The target is the UPF0102 protein LUCI_0840, from Bacillota. The site runs along one face of a helix and takes in neighbouring loops, short stretches of strand and the C-terminal tail. Every structure and binding outcome here comes from prediction; none has been measured.

Target sequence: MNRSALGDVGEAAAAQFLSDAGYRILQRKYRTKTGEIDIIALDKRVLVFIEVKARRSTRYGTPSEAVDYYKQRKIINTALCYLNQTHNPQAEIRFDVVEVYLDPFNKGKCNHIINAFGD

The starting design, a 64-residue minibinder: MSRRRYSPTPAMAERLRALGIDPESMSPSLLSAVLRNAKQRKPRPGRTVEDEAVEILREAAARV

Here is the predicted structure of the unmutated complex.
Amino acid sequence: MNRSALGDVGEAAAAQFLSDAGYRILQRKYRTKTGEIDIIALDKRVLVFIEVKARRSTRYGTPSEAVDYYKQRKIINTALCYLNQTHNPQAEIRFDVVEVYLDPFNKGKCNHIINAFGD
Amino acid sequence: MSRRRYSPTPAMAERLRALGIDPESMSPSLLSAVLRNAKQRKPRPGRTVEDEAVEILREAAARV
């Protein structure tokens, strides 16, 4: 399985996980010149921008790789584009990470890191 | 419920307006995220957190 197909499977799993948790999936793979946001979803009134990390194999409790300063900046810029494009500049927003485990023993497991940018 | 955290200063607001960004229309949670991100970078001498935050927003607006 190539990397693109693995990423697509992980993203689909993350979207299903969020939907099962009561989120409303608004858009996937939102792209601009500045970057891409994997999933945009609504948690009640909060507009959530989600970065998906797909993992083939991991030890439980392995520290997540922090989204570094430059990646956060790129995601924030892309979220601003989305808010402007959708005419929703006043939205309450949040930035999350969803880690998806794709190995046979952890298949279907997600680790949802709410407010991953420390907001 | 009047929460003034992360409100731009008048000077910052003027700078943002010069970039075509209306600070009064900006999501408070987005501005908070920008300021939080700006704080992660140690300011260089003579630069403030607001200087870095304006630079982040200018980059988003300019994206060329």

At the start, the binder's Ser27, in the loop before helix 2, hydrogen-bonds to the backbone of target Pro89 and Ala91. Along helix 2, Ser29, Arg36 and Asn37 bond to the backbone of target Ile93, Gly118 and Tyr69 respectively. From helix 3, Glu59 forms a salt bridge with target Arg73. All changes are to the binder, each trial building on the best design so far.

Trial 1 changes Ser25 to Glu and Arg63 to Glu, and is predicted to underperform the starting design. Ser25, in the loop, only grazes target Pro89 and Gln90, while Arg63 on helix 3 rests against target Thr34. The variant has no reliable placement, so contacts cannot tell us which new negative charge matters.

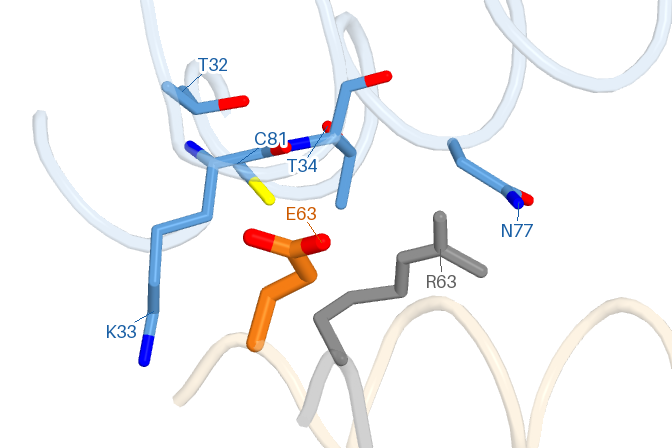
Arg63 to Glu overlaid on the earlier pose, with the old side chain gray, the new one orange and target residues, including Lys33 and Thr34, blue. Throughout, dashed lines are the polar contacts of just the one model drawn; the text follows the consensus of the predictions, so the two can differ.

For trial 2, Glu24 to Asp, Ser25 to Pro and Asn37 to Arg, the model expects binding to fall sharply. No convincing complex emerges. Asn37 normally nestles among target Tyr69, Arg73 and Ile76, where a long, positive arginine might be crowded or repelled. Proline could also distort the loop, in which Glu24 uses its backbone to bond to target Gln90.

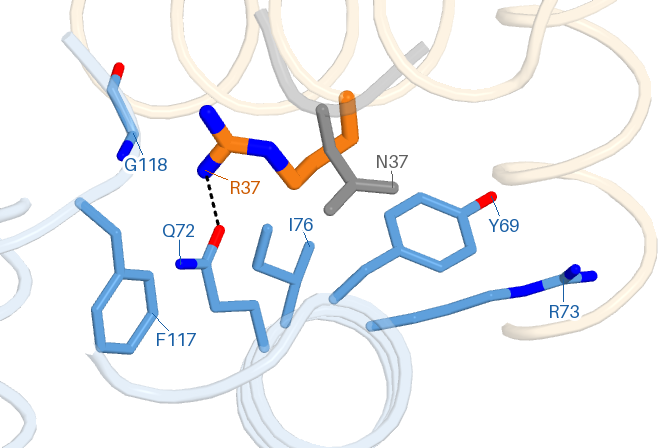
Asn37 to Arg, with target Tyr69, Gln72, Arg73 and Ile76.

The way I read the prediction, trial 3, Glu24 to His, Ser29 to Ile and Arg36 to His, is a large loss for binding. The original residues hydrogen-bond to target Gln90, Ile93 and Gly118 respectively, and the variant's position is uncertain. Isoleucine lacks serine's hydroxyl and histidine lacks arginine's reach, so either could contribute.

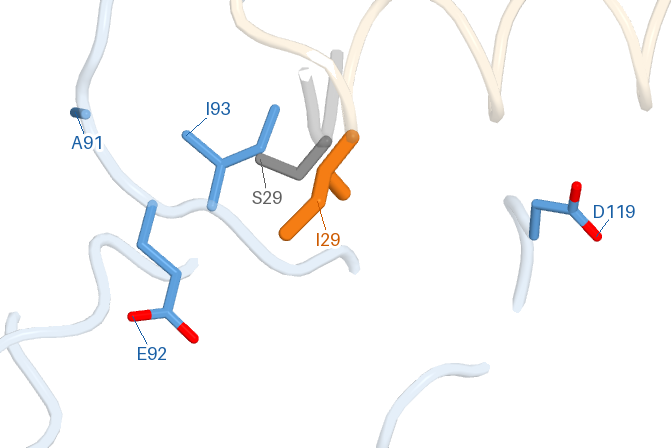
Ser29 to Ile, beside target Ala91, Glu92 and Ile93.

Adding Asn37 to Ile, Glu55 to Gln and Ala60 to Leu in trial 4 is expected to make binding much weaker. I have no dependable pose to inspect, but isoleucine cannot supply the amide that Asn37 offers the target backbone. On helix 3, Glu55 hardly reaches target Arg73, whereas Ala60 already touches target Leu80 and may have little room to grow.

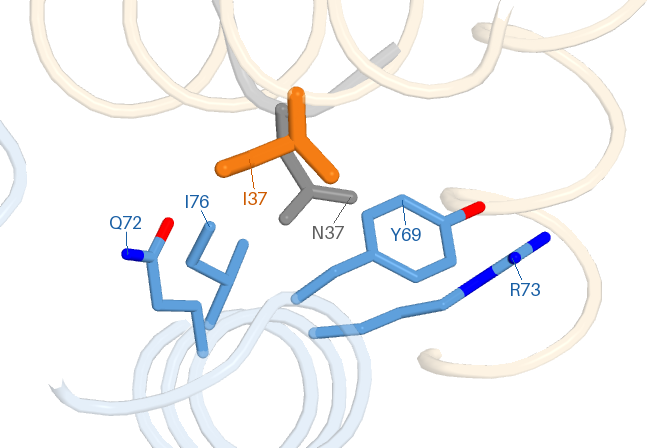
Asn37 to Ile overlaid on the earlier pose, with target Tyr69, Arg73 and Ile76.

Trial 5 substitutes Ser29 to Arg and Val34 to Phe; its computed standing is far below the best design so far. On helix 2, Ser29 sits tight against target Ile93 and Val34 skims target Ile76. Enlarging both plausibly holds the helix off the surface, although the new arrangement is too uncertain to confirm that.

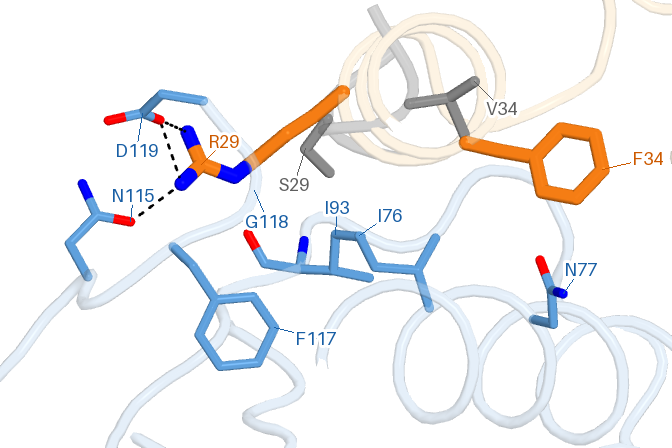
Ser29 to Arg and Val34 to Phe, with target Ile76, Ile93 and Phe117.

For Leu30 to Lys and Ile56 to Arg, trial 6, the model expects binding to drop steeply and finds no trustworthy fit. Leu30 on helix 2 covers target Leu80 and Ile93, a greasy patch where burying a charge would be costly. Ile56 on helix 3 lies against target Arg73, so arginine there may add repulsion.

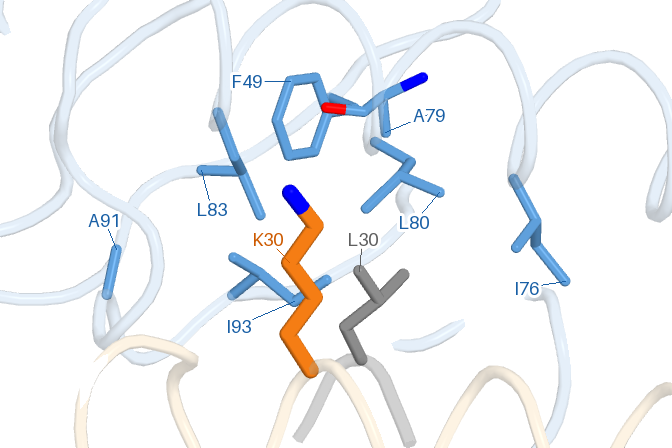
Leu30 to Lys overlaid on the earlier pose, among target Leu80, Leu83 and Ile93.

As I see it, trial 7, Met26 to Leu and Leu30 to Ala, is a predicted gain for binding. Leu26 settles against target Pro89, which methionine only brushes, while Ala30 makes just light contact with the greasy patch. The binder shifts: Val34 meets target Leu80, and Asn37 trades its bond to target Tyr69 for bonds to target Asn77 and the Arg73 backbone. A smaller residue 30 may let helix 2 seat better, though Leu26 could equally be responsible. Both changes carry forward.

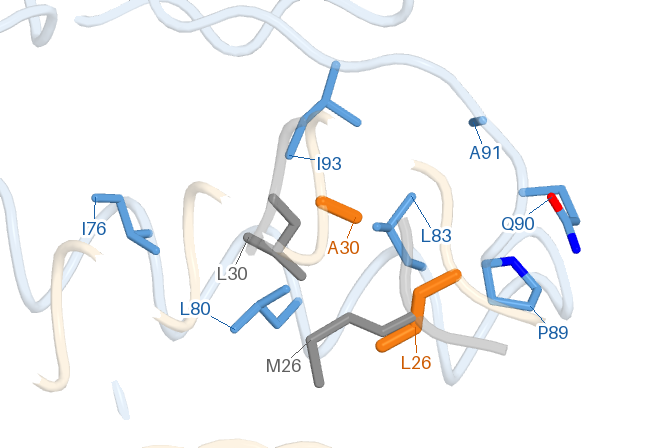
Leu30 to Ala and Met26 to Leu, with target Leu80, Pro89 and Ile93.

Introducing Asn37 to Leu and Ala60 to Lys in trial 8 should, by the prediction, make binding weaker. Leu37 still touches target Arg73 and Ile76 but gives up asparagine's hydrogen bonds. Lys60 gains bonds to target Asn77 and Asn84, and binder Arg4 forms a salt bridge with target Asp119. Perhaps those additions do not repay losing the amide or confining a lysine.

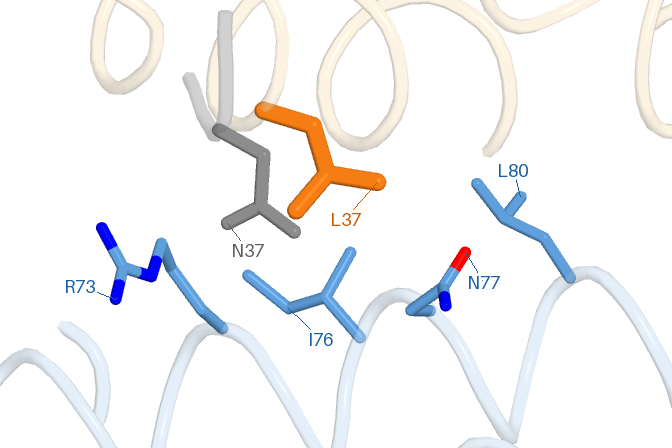
Asn37 to Leu, against target Arg73, Ile76 and Asn77.

Trial 9 pairs Leu26 to Lys with Ala30 to Gly, and is computed to underperform the best design so far by a wide margin. The binder has no well-defined placement. Lysine may replace leucine poorly against target Pro89, while glycine removes the remaining methyl group facing target Leu80 and Ile93 and tends to loosen a helix.

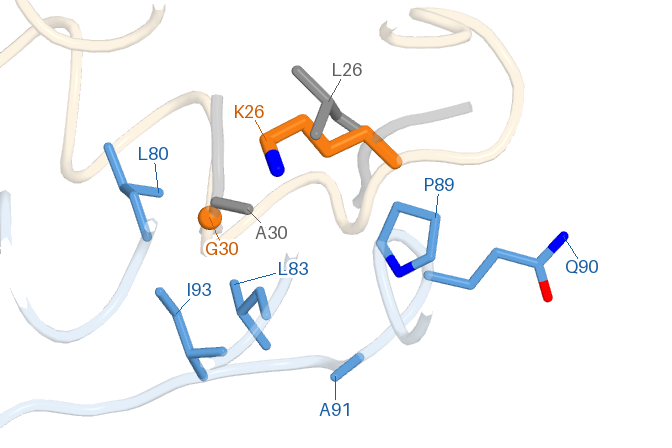
Ala30 to Gly and Leu26 to Lys, with target Leu80, Pro89 and Ile93.

For trial 10, Glu24 to Lys, Arg41 to Leu and Leu57 to Phe, the model expects binding to rise. Arg41 on helix 2 scarcely touches the like-charged target Arg73, whereas Leu41 fits against target Tyr69, Tyr70 and Arg73. On helix 3, Phe57 reaches target Leu80, where Leu57 has no consistent contact. The binder shifts again, bringing Ala33 onto target Ile76 and Gly118 while Leu26 and Val34 lose their packing, and residue 24 no longer bonds to target Gln90. Better nonpolar coverage is my likeliest explanation, but no change is isolated. All three are kept.

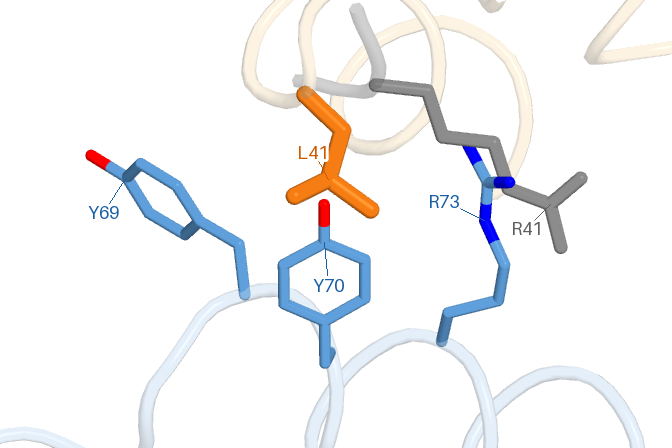
Arg41 to Leu, with the old binder overlaid on the new pose, beside target Tyr69, Tyr70 and Arg73.

My reading of trial 11, Ser29 to Ala, Asn37 to Leu and Leu41 to Arg, is a heavy loss of predicted binding. No credible pose remains. The first two changes strip the polar groups facing the backbone of target Ile93 and Tyr69, and the third returns a positive charge beside target Arg73, probably loosening helix 2 along its length.

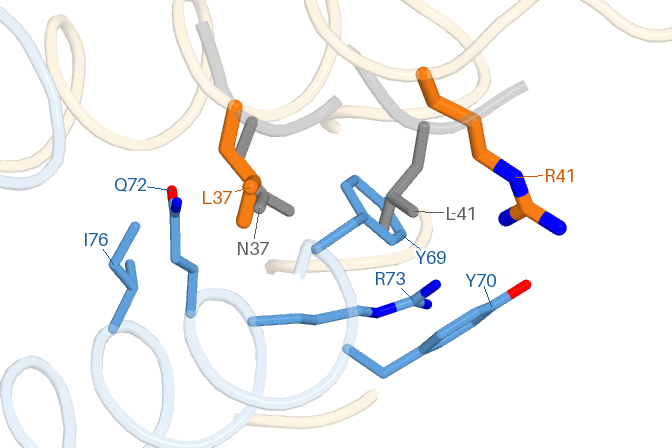
Asn37 to Leu and Leu41 to Arg, with target Tyr69, Tyr70 and Arg73.

Putting Ser25 to Tyr, Arg36 to Tyr and Asn37 to Asp into trial 12 is expected to weaken binding greatly. The new contacts are unresolved. Beforehand, Ser25 touches target Gln90 and Arg36 bonds to the backbone of target Asp119, an acidic chain end that should suit arginine better than tyrosine. Aspartate matches Asn37 in size but cannot donate a hydrogen bond to a backbone carbonyl.

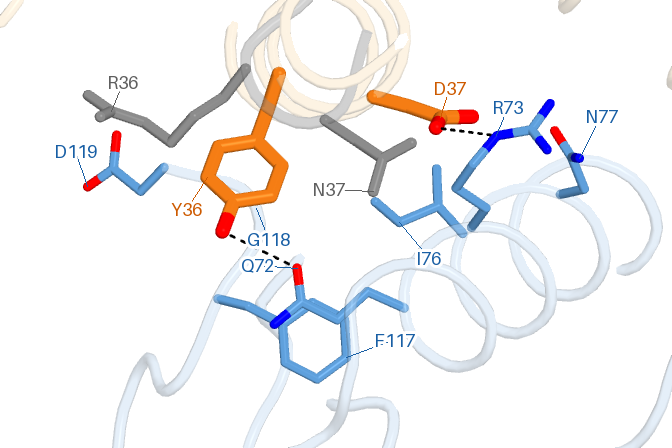
Arg36 to Tyr and Asn37 to Asp, with target Arg73, Gly118 and Asp119.

Trial 13 makes Ser27 to Asn and Ile56 to Gln; in predicted binding it roughly matches the best design so far. Asn27 still bonds to the backbone of target Pro89 and Ala91, and Gln56 stays against target Arg73 while bonding to its backbone. Binder Glu59 regains its salt bridge, but Ser29 and Asn37 lose bonds to target Ile93 and Arg73 respectively. The exchanges seem to cancel, and neither change is kept.

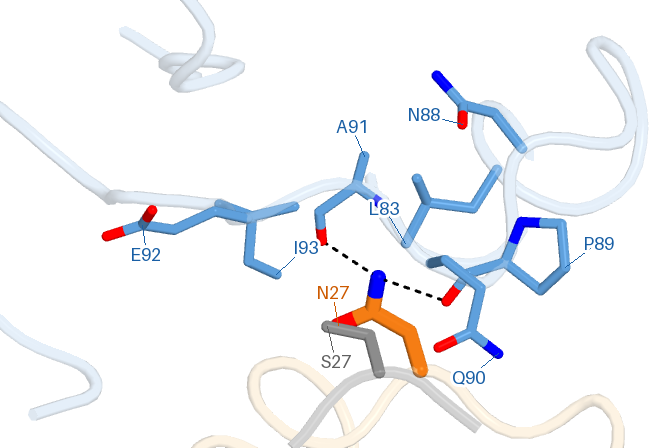
Ser27 to Asn, beside target Leu83, Pro89 and Ala91.

For Ser25 to Arg and Arg63 to Glu, trial 14, the model expects binding to improve. Arg25 touches target Gln90 much as serine does. Arg63 sits close to the like-charged target Lys33, whereas Glu63 bonds to that lysine's backbone and to target Thr34, and contacts target Cys81. Charge matching is an attractive explanation, but Glu63 also appears in the first trial's loss, so residue 25 or the intervening changes probably matter too. Both changes carry forward.

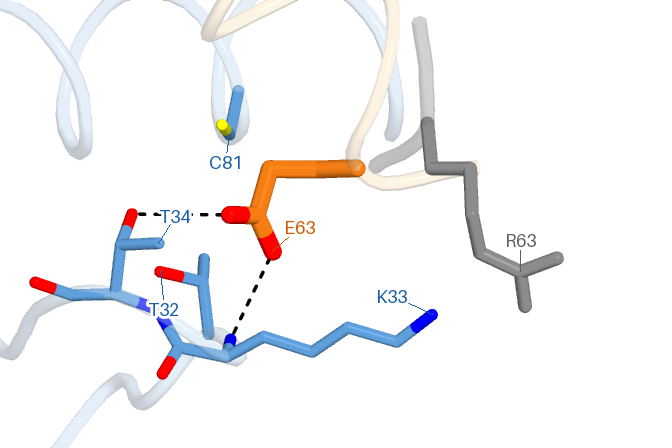
Arg63 to Glu, with target Thr32, Lys33, Thr34 and Cys81.

I read trial 15, Ala30 to Lys and Arg36 to Phe, as a major loss for modelled binding. The complex cannot be placed reliably. Lysine again puts a long, charged side chain by target Leu80, Leu83 and Ile93, and phenylalanine removes the positive charge next to target Asp119. Either could account for the result.

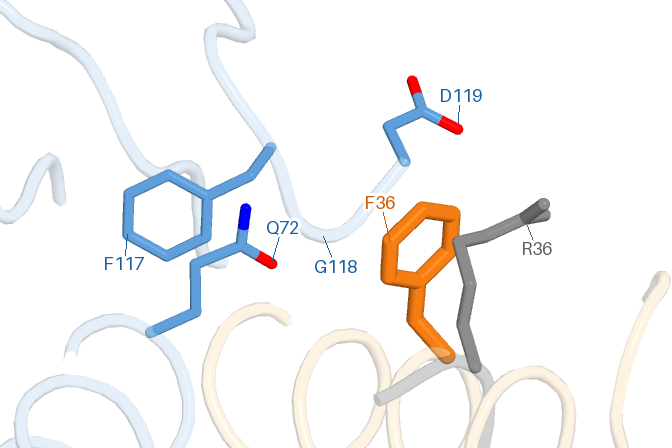
Arg36 to Phe overlaid on the earlier pose, near target Phe117, Gly118 and Asp119.

Adding Ile56 to Met, Phe57 to Tyr and Ala60 to Ser in trial 16 should make predicted binding far weaker. Ile56 leans on target Arg73, and Phe57 and Ala60 both meet target Leu80. Without a firm pose, I can only suggest that new hydroxyls suit that leucine poorly and that flexible methionine fits less snugly than isoleucine.

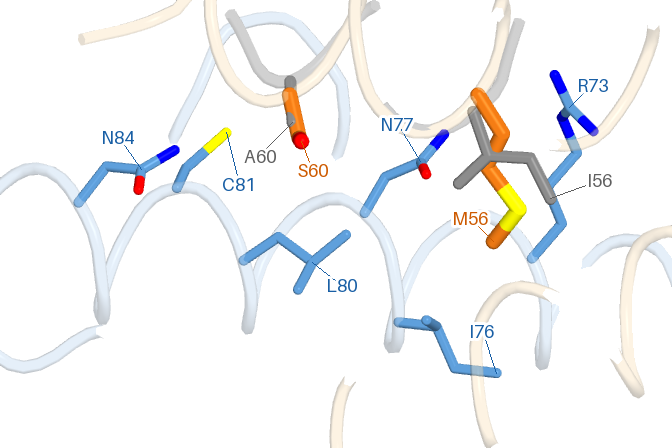
Ile56 to Met and Ala60 to Ser, along target Arg73, Asn77 and Leu80.

Trial 17 combines Ser29 to Asn, Asn37 to Asp and Glu63 to Leu, and its computed standing falls far short of the best design so far. No clear binding mode appears. Asparagine may be too long for serine's place by target Ile93, aspartate again lacks a donor for target Tyr69, and leucine's side chain cannot hydrogen-bond to target Lys33 or Thr34.

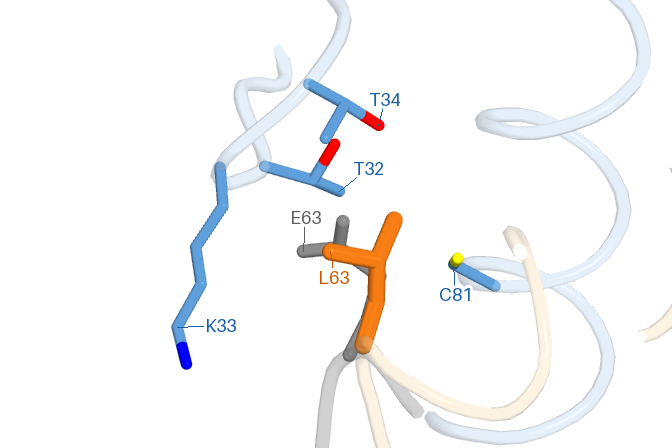
Glu63 to Leu, beside target Lys33, Thr34 and Cys81.

For trial 18, Arg25 to Lys and Ile56 to Trp, the model expects binding to fall a long way. Lys25 only skims target Gln90. Trp56 spreads across target Arg73, Ile76 and Asn77 but lacks the bond from Ile56's backbone to that asparagine, while binder Asn37 gains one to target Gln72. These modest differences do not explain so large a drop.

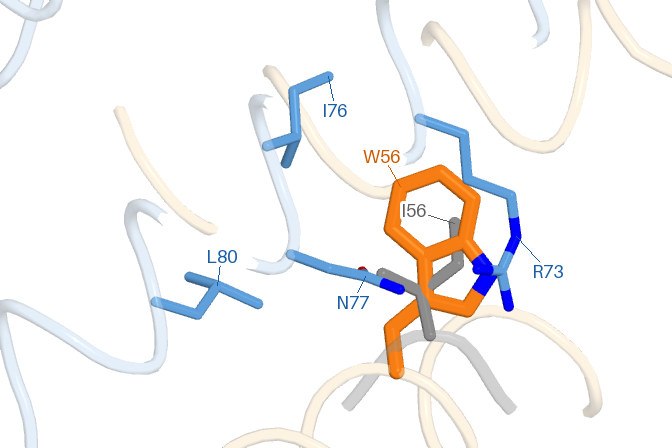
Ile56 to Trp, against target Arg73, Ile76, Asn77 and Leu80.

The best design overall comes from trial 14, with a confidently modelled interface and far better predicted binding than the start. It carries Glu24 to Lys, Ser25 to Arg, Met26 to Leu, Leu30 to Ala, Arg41 to Leu, Leu57 to Phe and Arg63 to Glu.

Final sequence: MSRRRYSPTPAMAERLRALGIDPKRLSPSALSAVLRNAKQLKPRPGRTVEDEAVEIFREAAAEV

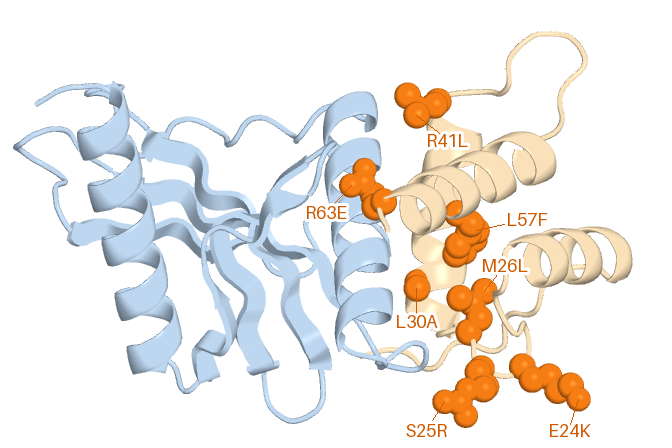
The final complex, with the target pale blue, the binder pale orange and side chains that differ from the start as orange spheres.

Since every trial bundles changes, preferences at single positions are inferences. The predictions favor compact polar residues facing the target's exposed backbone: binder Ser27 at Pro89 and Ala91, Ser29 at Ile93, and Asn37 at Tyr69. Asparagine appears tolerated at 27, but every variant replacing Ser29 or Asn37 fares worse.

Along the target helix they favor nonpolar side chains sized to the space: binder Ala30 and Ala33 near target Leu80 and Ile76, Leu41 on target Tyr69 and Tyr70, and Phe57 and Ala60 around target Leu80. Binder position 56 takes isoleucine, or apparently glutamine. At the edges they favor complementary charges, with binder Arg36, Glu59 and Glu63 facing target Asp119, Arg73 and Lys33 respectively, alongside binder Arg25 on target Gln90.

The predictions argue against lysine or glycine at binder position 30, extra bulk at 29, 56 or 60, aromatic rings at 36, and positive charge beside target Arg73.